# Mutating a minibinder against a bacterial mannose-6-phosphate isomerase

The target was a bacterial mannose-6-phosphate isomerase of the cupin superfamily.

Target sequence: MKTNILQKFELFNDHWSPKIIGELNGQQLKLAKVKGDFVWHDHANEDELFLVYKGTLFLDFRDRETVELNPGDFYIVPKGVQHFPRTKNGMEVWLLLLEPASTKHTGEEKTELTVEECEWI

Starting binder sequence: NPEARKLNPEERHLLNMLFMRLLRLAEKKGPAEKAQIEEYIAAANAHPDNPRAALQILKEALRRFAQ

Here is the predicted structure of the unmutated complex.
Amino acid sequence: MKTNILQKFELFNDHWSPKIIGELNGQQLKLAKVKGDFVWHDHANEDELFLVYKGTLFLDFRDRETVELNPGDFYIVPKGVQHFPRTKNGMEVWLLLLEPASTKHTGEEKTELTVEECEWI
Amino acid sequence: NPEARKLNPEERHLLNMLFMRLLRLAEKKGPAEKAQIEEYIAAANAHPDNPRAALQILKEALRRFAQ
Repeated sequence: MKTNILQKFELFNDHWSPKIIGELNGQQLKLAKVKGDFVWHDHANEDELFLVYKGTLFLDFRDRETVELNPGDFYIVPKGVQHFPRTKNGMEVWLLLLEPASTKHTGEEKTELTVEECEWI
Repeated sequence: NPEARKLNPEERHLLNMLFMRLLRLAEKKGPAEKAQIEEYIAAANAHPDNPRAALQILKEALRRFAQ
């Protein structure tokens, strides 16, 4: 199915809430709008691609220099590498993400701690 | 024991998802509660060598603000 990325970005305005727009070979292509600083984190089992569609994203690292991503730039963060995403001047940034699909929940808790699945759009 | 403080892959995923959930929640709150949530996030970030403490801080924030 032909997909237009700008049209998909127009379907949502919430921040920090990745939306799945496609899946291939076990990888999901996701869109996200983000604003401000995230947190230091890593992903134990997956590499993650960050591609900037709009705005400027910085990725700070503990073991290498900060990467600046402008529209059209991408960077692949290897599994296990701590990084800190932050937007330039606290402005909104539009991201394309590529990462493996979450396989399955191993245990289900009906609490405020329950992890939500990403929305398909 | 420092080794006991490490998070397993599921706990790392939970930590990341809690950060995102709190950031989403902060955008829905008024300025006072948003600032309080951001203080929890900053406190969690102050423990780079103790991710289990960070996880506990975020769980407390969620209990307090996620109604």

All structures and binding outcomes here were computed rather than measured, so experiments might tell a different story.

## 1. R12F

With R12F, predicted binding got worse than in the starting design, the first reference. Binder R12, on helix 1, had lain against target D42 and A44, forming a salt bridge with D42. Phenylalanine, uncharged and rigid, only grazed D42, and binder N16 lost its hydrogen bond to that residue's backbone. The reference stood.

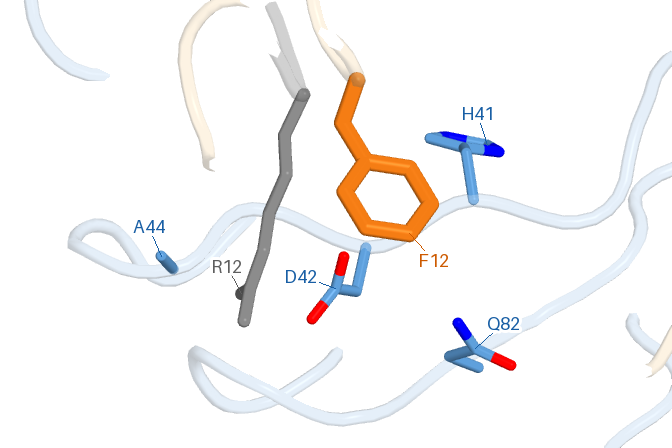
R12F beside target H41, D42 and A44, with the old side chain gray, the new one orange and target residues blue. Only one of the repeated predictions is pictured each time, with dashes for its possible hydrogen bonds; the text goes by what most predictions agree on, which may be fewer bonds.

## 2. R12W

R12W likely made the binder looser than the reference, according to the prediction. Tryptophan met target H41 and D42 and hydrogen-bonded to D42, while other contacts appeared, including binder L15 with target V39. However, the salt bridge and binder N16's hydrogen bond disappeared. A bulky ring may have fitted this spot poorly, and the mutation was dropped.

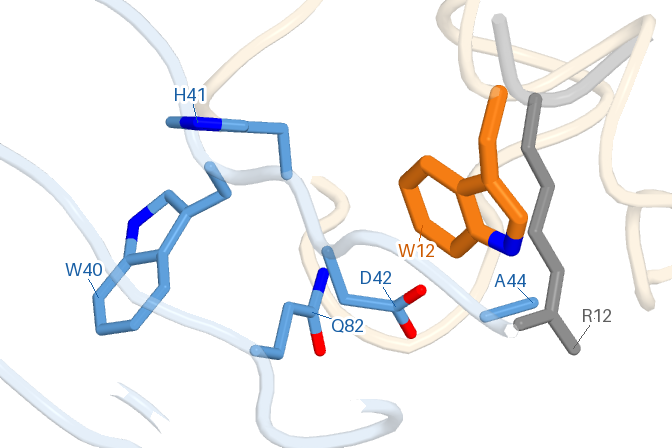
R12W near target W40, H41, D42 and A44.

## 3. L23I

The L23I variant's modelled grip on the target was looser than before. Both side chains reached from helix 1 to target W16 and F38, but binder E27, a turn away, lost its contact and hydrogen bond with target H15. Isoleucine branches closer to the backbone, which perhaps disturbed this stretch of helix. L23 stayed.

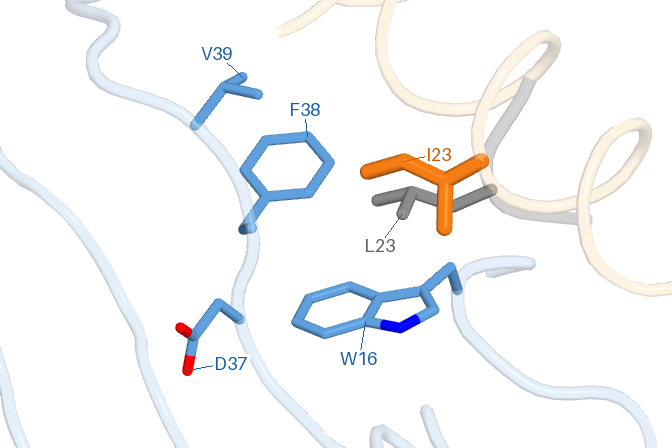
L23I with target W16, D37, F38 and V39.

## 4. R12M

When the binder underwent R12M, its complex was predicted to form more readily. Methionine gave up the salt bridge and settled against target H41 and D42. Binder N16 reached target F38, binder M20 reached target W16, and binder N45, on helix 2, hydrogen-bonded to the target F38 backbone.

Binder N16 again lost its hydrogen bond, so that loss alone could not explain the aromatic variants. Tryptophan had also produced several of the same gains, suggesting that methionine's slim, flexible shape mattered. This variant became the reference.

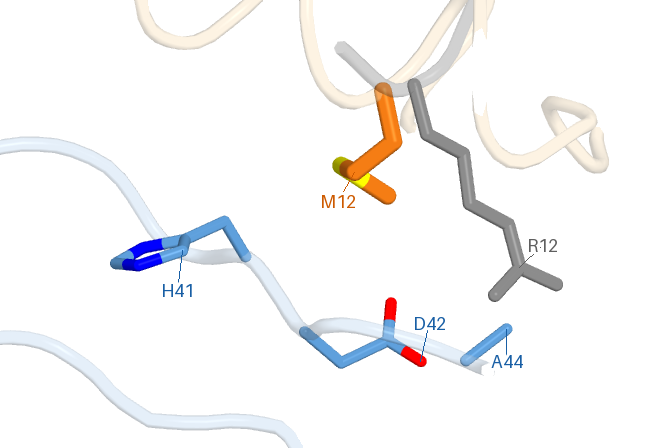
R12M next to target H41, D42 and A44.

## 5. M12K

The change was M12K, and the computed hold on the target was looser. Lysine restored a salt bridge with target D42 but left H41, while binder N16, L18 and N45 lost packing against target F38, L113 and W40, respectively. Pairing charges means partly stripping them of water, so the bridge may not have repaid those losses here. M12 remained.

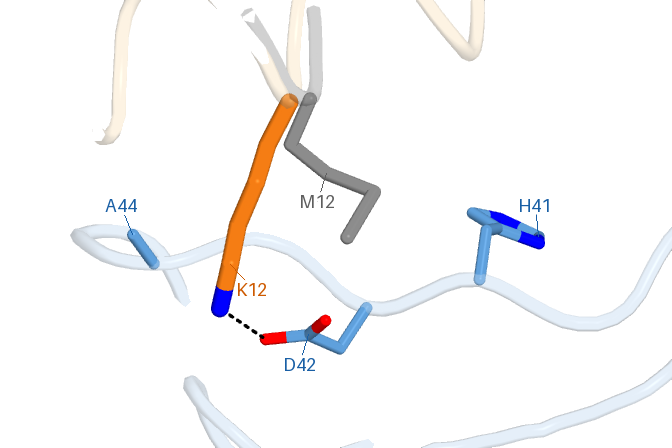
M12K alongside target H41, D42 and A44.

## 6. N16E+M17I+L18P

Our model suggested that N16E+M17I+L18P left recognition of the target about the same. All three sat on helix 1, and the binder shifted on the target. Glutamate kept asparagine's contacts with target F38 and H41 but approached target E48, another negative charge. Isoleucine spread from target V115 to L113, T114 and E116 as well. Proline, usually a helix breaker, still touched target L113. Gains and penalties may have cancelled, and the reference was unchanged.

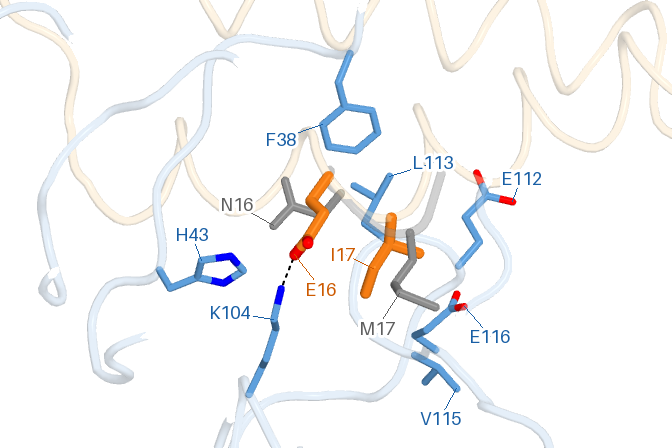
N16E+M17I with target F38, H43, L113, V115 and E116.

## 7. R24H

When it came to R24H, predicted binding got far worse. Arginine, on helix 1, had rested against target W16 and hydrogen-bonded to its backbone. Histidine met target D14 and S17 instead, and packing elsewhere against target F38, W40 and L113 thinned. The shorter side chain probably could not reach an important backbone anchor. R24 was retained.

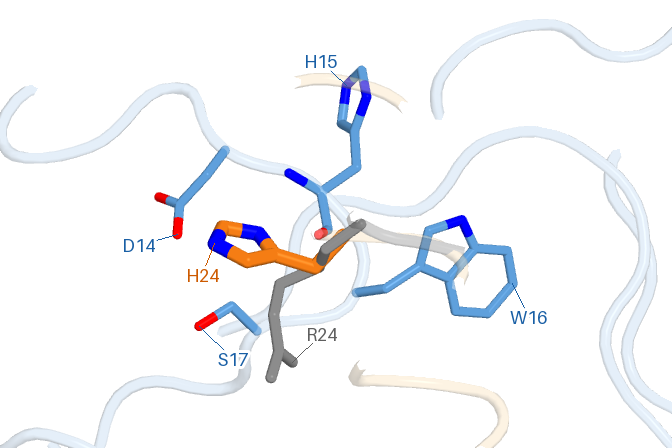
R24H among target D14, H15, W16 and S17.

## 8. N8S+L18A+P48V

N8S+L18A+P48V was predicted to make a looser binder than the reference. Loop position 8 had no lasting target contact with either residue. On helix 1, alanine lost leucine's contact with target L113. In another loop, P48 had touched target W40 and R62 and hydrogen-bonded through its backbone to target Q82, whereas valine kept only R62. The losses at either 18 or 48 could have been responsible, and none of these mutations was kept.

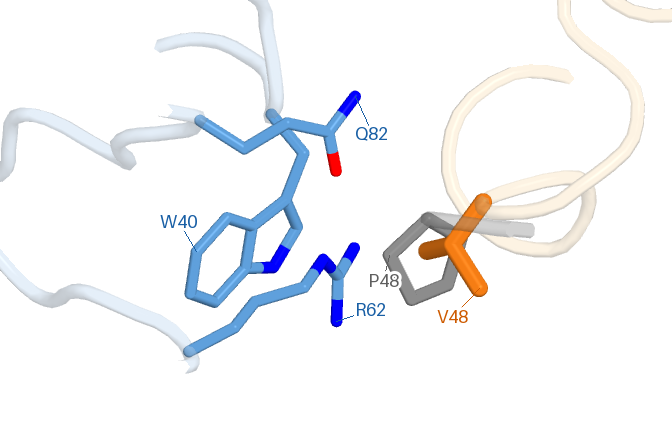
P48V near target W40, R62 and Q82.

## 9. H13M

The H13M variant's computed grip was looser than before. Histidine, on helix 1, had only brushed target S102 and V115. Methionine made fuller contact with V115, binder L14 reached target L113, and binder R21 gained a salt bridge with target E116. These added contacts did not explain the result. H13 stayed.

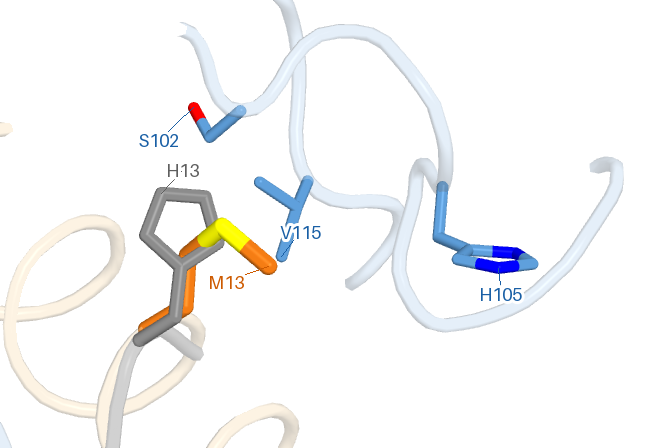
H13M beside target S102, H105 and V115.

## 10. N16V

With N16V, the complex was expected to form more readily. Valine occupied the same helix 1 site as asparagine, against target F38 and H41. Changes elsewhere were mixed: the backbone of binder P48 gained a hydrogen bond to target R62, while binder N45 lost one to the target W40 backbone. Asparagine had no longer been hydrogen-bonding to the target, so a small nonpolar group plausibly suited the neighbouring rings better than an unpartnered amide. N16V joined the reference.

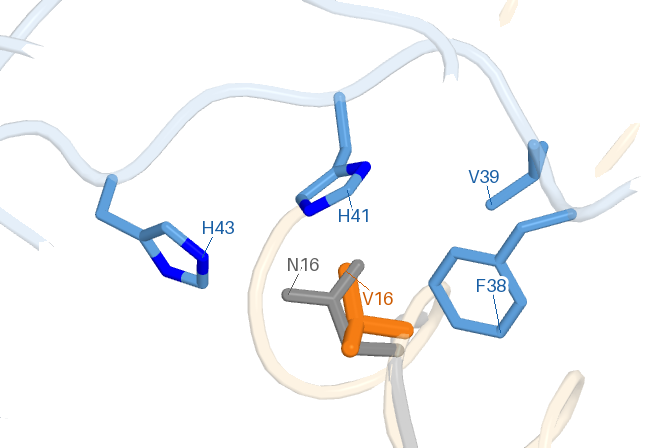
N16V with target F38, V39, H41 and H43.

## 11. F19M

The change was F19M, and the modelled hold on the target was tighter. Both residues projected from helix 1 onto target F38 and V39. Binder N45 gained contact with target F84, while binder R63 lost contact with target E112. Methionine stayed hydrophobic but could bend, which may have let it follow this surface better than a flat ring. The mutation was carried forward.

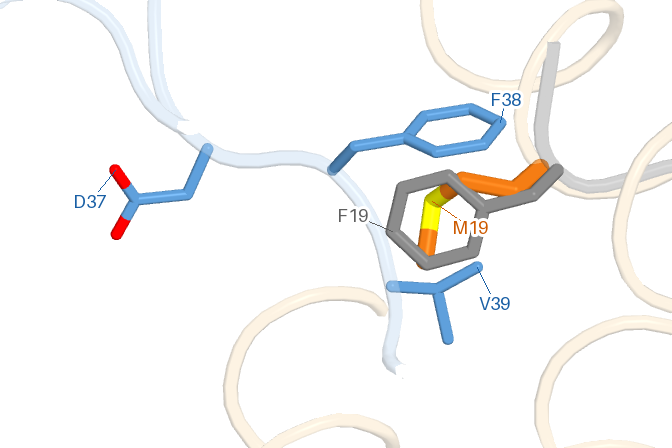
F19M next to target D37, F38 and V39.

## 12. M12K+R21L+L58I

Our model suggested that M12K+R21L+L58I enhanced recognition of the target. On helix 1, lysine traded methionine's contact with target H41 for a salt bridge with target D42. Leucine at 21 had no consistent partner, whereas arginine had touched target E112 and hydrogen-bonded to its backbone. On helix 3, isoleucine just reached target V39, where leucine had made no lasting contact. Binder N45 regained contact with target V39 and W40, including the hydrogen bond to the W40 backbone.

M12K alone had fared worse in an earlier background, so lysine could not simply take the credit. Its companions, or the V16 and M19 now in the binder, may have altered the balance. All three mutations entered the reference.

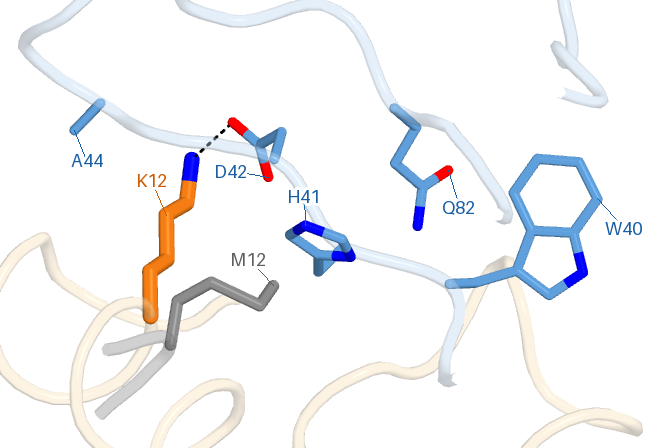
M12K near target W40, H41, D42 and A44.

## 13. M19W

When it came to M19W, computed binding got far worse. Tryptophan still lay against target F38 and V39, but binder L15 and N45 both lost V39, and N45 lost its hydrogen bond to the target W40 backbone. The large ring probably crowded its neighbours off this patch, consistent with methionine outranking phenylalanine earlier. M19 was retained.

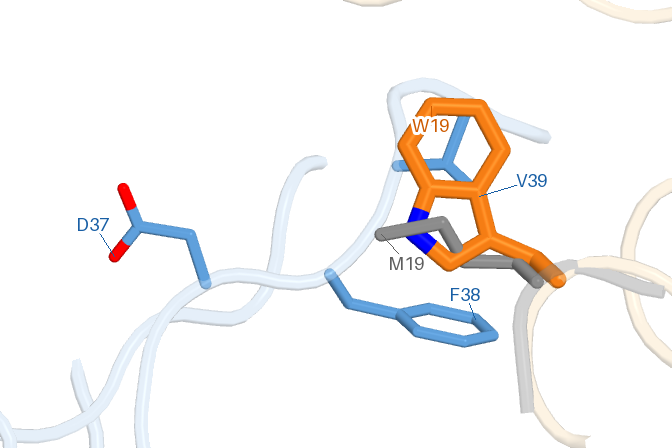
M19W alongside target D37, F38 and V39.

## 14. L15M+M19Q+M20Q

L15M+M19Q+M20Q likely loosened binding relative to the reference, as modelled. Along helix 1, position 15 left target V39 and only skimmed W40 and H41. Glutamine at 19 kept target F38 and V39 and added a hydrogen bond to the F38 backbone, while glutamine at 20 kept F38 but lost target W16 and P18. Binder P48 also lost its contacts. Polar amides may have been a poor match for this hydrophobic surface, although no single mutation could be blamed. The reference stood.

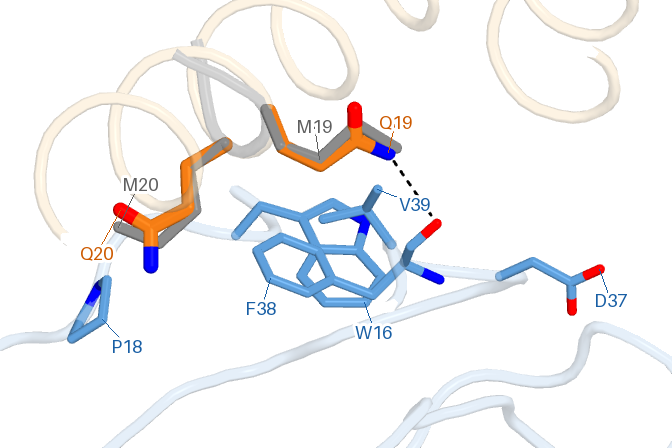
M19Q+M20Q with target W16, P18, F38 and V39.

## 15. L15F

The L15F variant's predicted grip was looser than before. Phenylalanine kept leucine's contact with target V39 and added H41, and other helix 1 contacts appeared. Yet binder P48 came away from target W40, R62 and Q82, as it had in the other variant that replaced L15. Leucine may therefore have helped that loop stay seated, and it was kept.

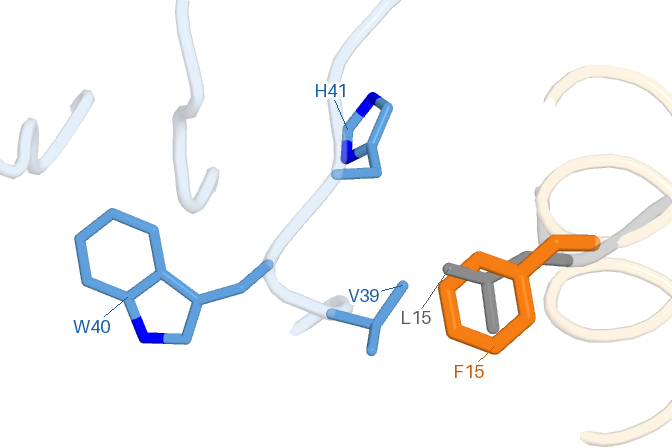
L15F beside target V39, W40 and H41.

## 16. L23M

When the binder underwent L23M, its complex was predicted to form about as readily. Methionine preserved leucine's contacts with target W16 and F38. Taken with L23I, this suggested that the site accepted hydrophobic chains that did not branch next to the backbone. The reference kept L23.

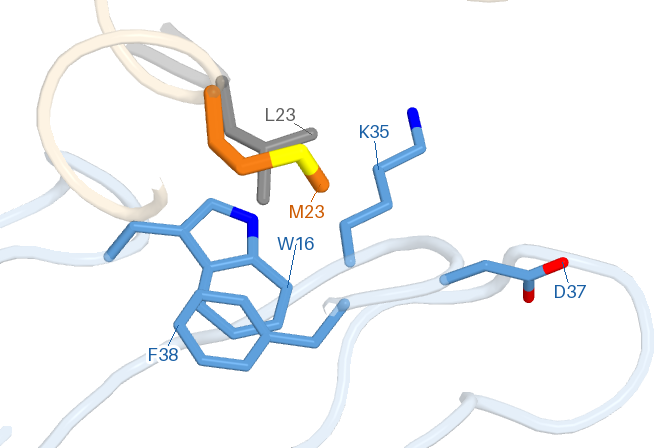
L23M near target W16, K35, D37 and F38.

## The resulting design and its interface

The best design was variant 12, which differed from the start by R12K+N16V+F19M+R21L+L58I. It was predicted to bind far better than the start, with a confidently modelled interface.

Final binder sequence: NPEARKLNPEEKHLLVMLMMLLLRLAEKKGPAEKAQIEEYIAAANAHPDNPRAALQIIKEALRRFAQ

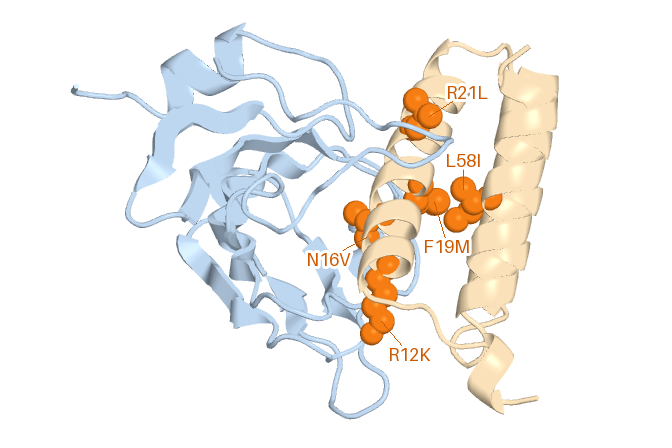
The whole final complex, with the target pale blue, the binder pale orange and side chains that differ from the start as orange spheres.

The predictions favored a hydrophobic face on binder helix 1, laid across target W16, P18, F38, V39 and H41. That meant leucine at 15, valine at 16, methionine at 19 and 20, and leucine or methionine at 23, though position 20 was never varied alone. Position 12, beside target D42, did best with a flexible chain: methionine in one background, lysine in the final combination.

Hydrogen bonds framed that face. Binder R24 reached the target W16 backbone, binder E27 met target H15, and binder N45 engaged the backbone of target F38 and W40. Binder P48 sat against target W40 and R62, with its backbone bonded to target Q82. Of these binder residues, only R24 was tested by itself.

Above all, the predictions favored keeping the long arginine at 24 and avoiding tryptophan at 19. They also argued against aromatic rings at 12 and 15, methionine at 13, isoleucine at 23 and, less certainly, polar substitutions in the middle of the hydrophobic face.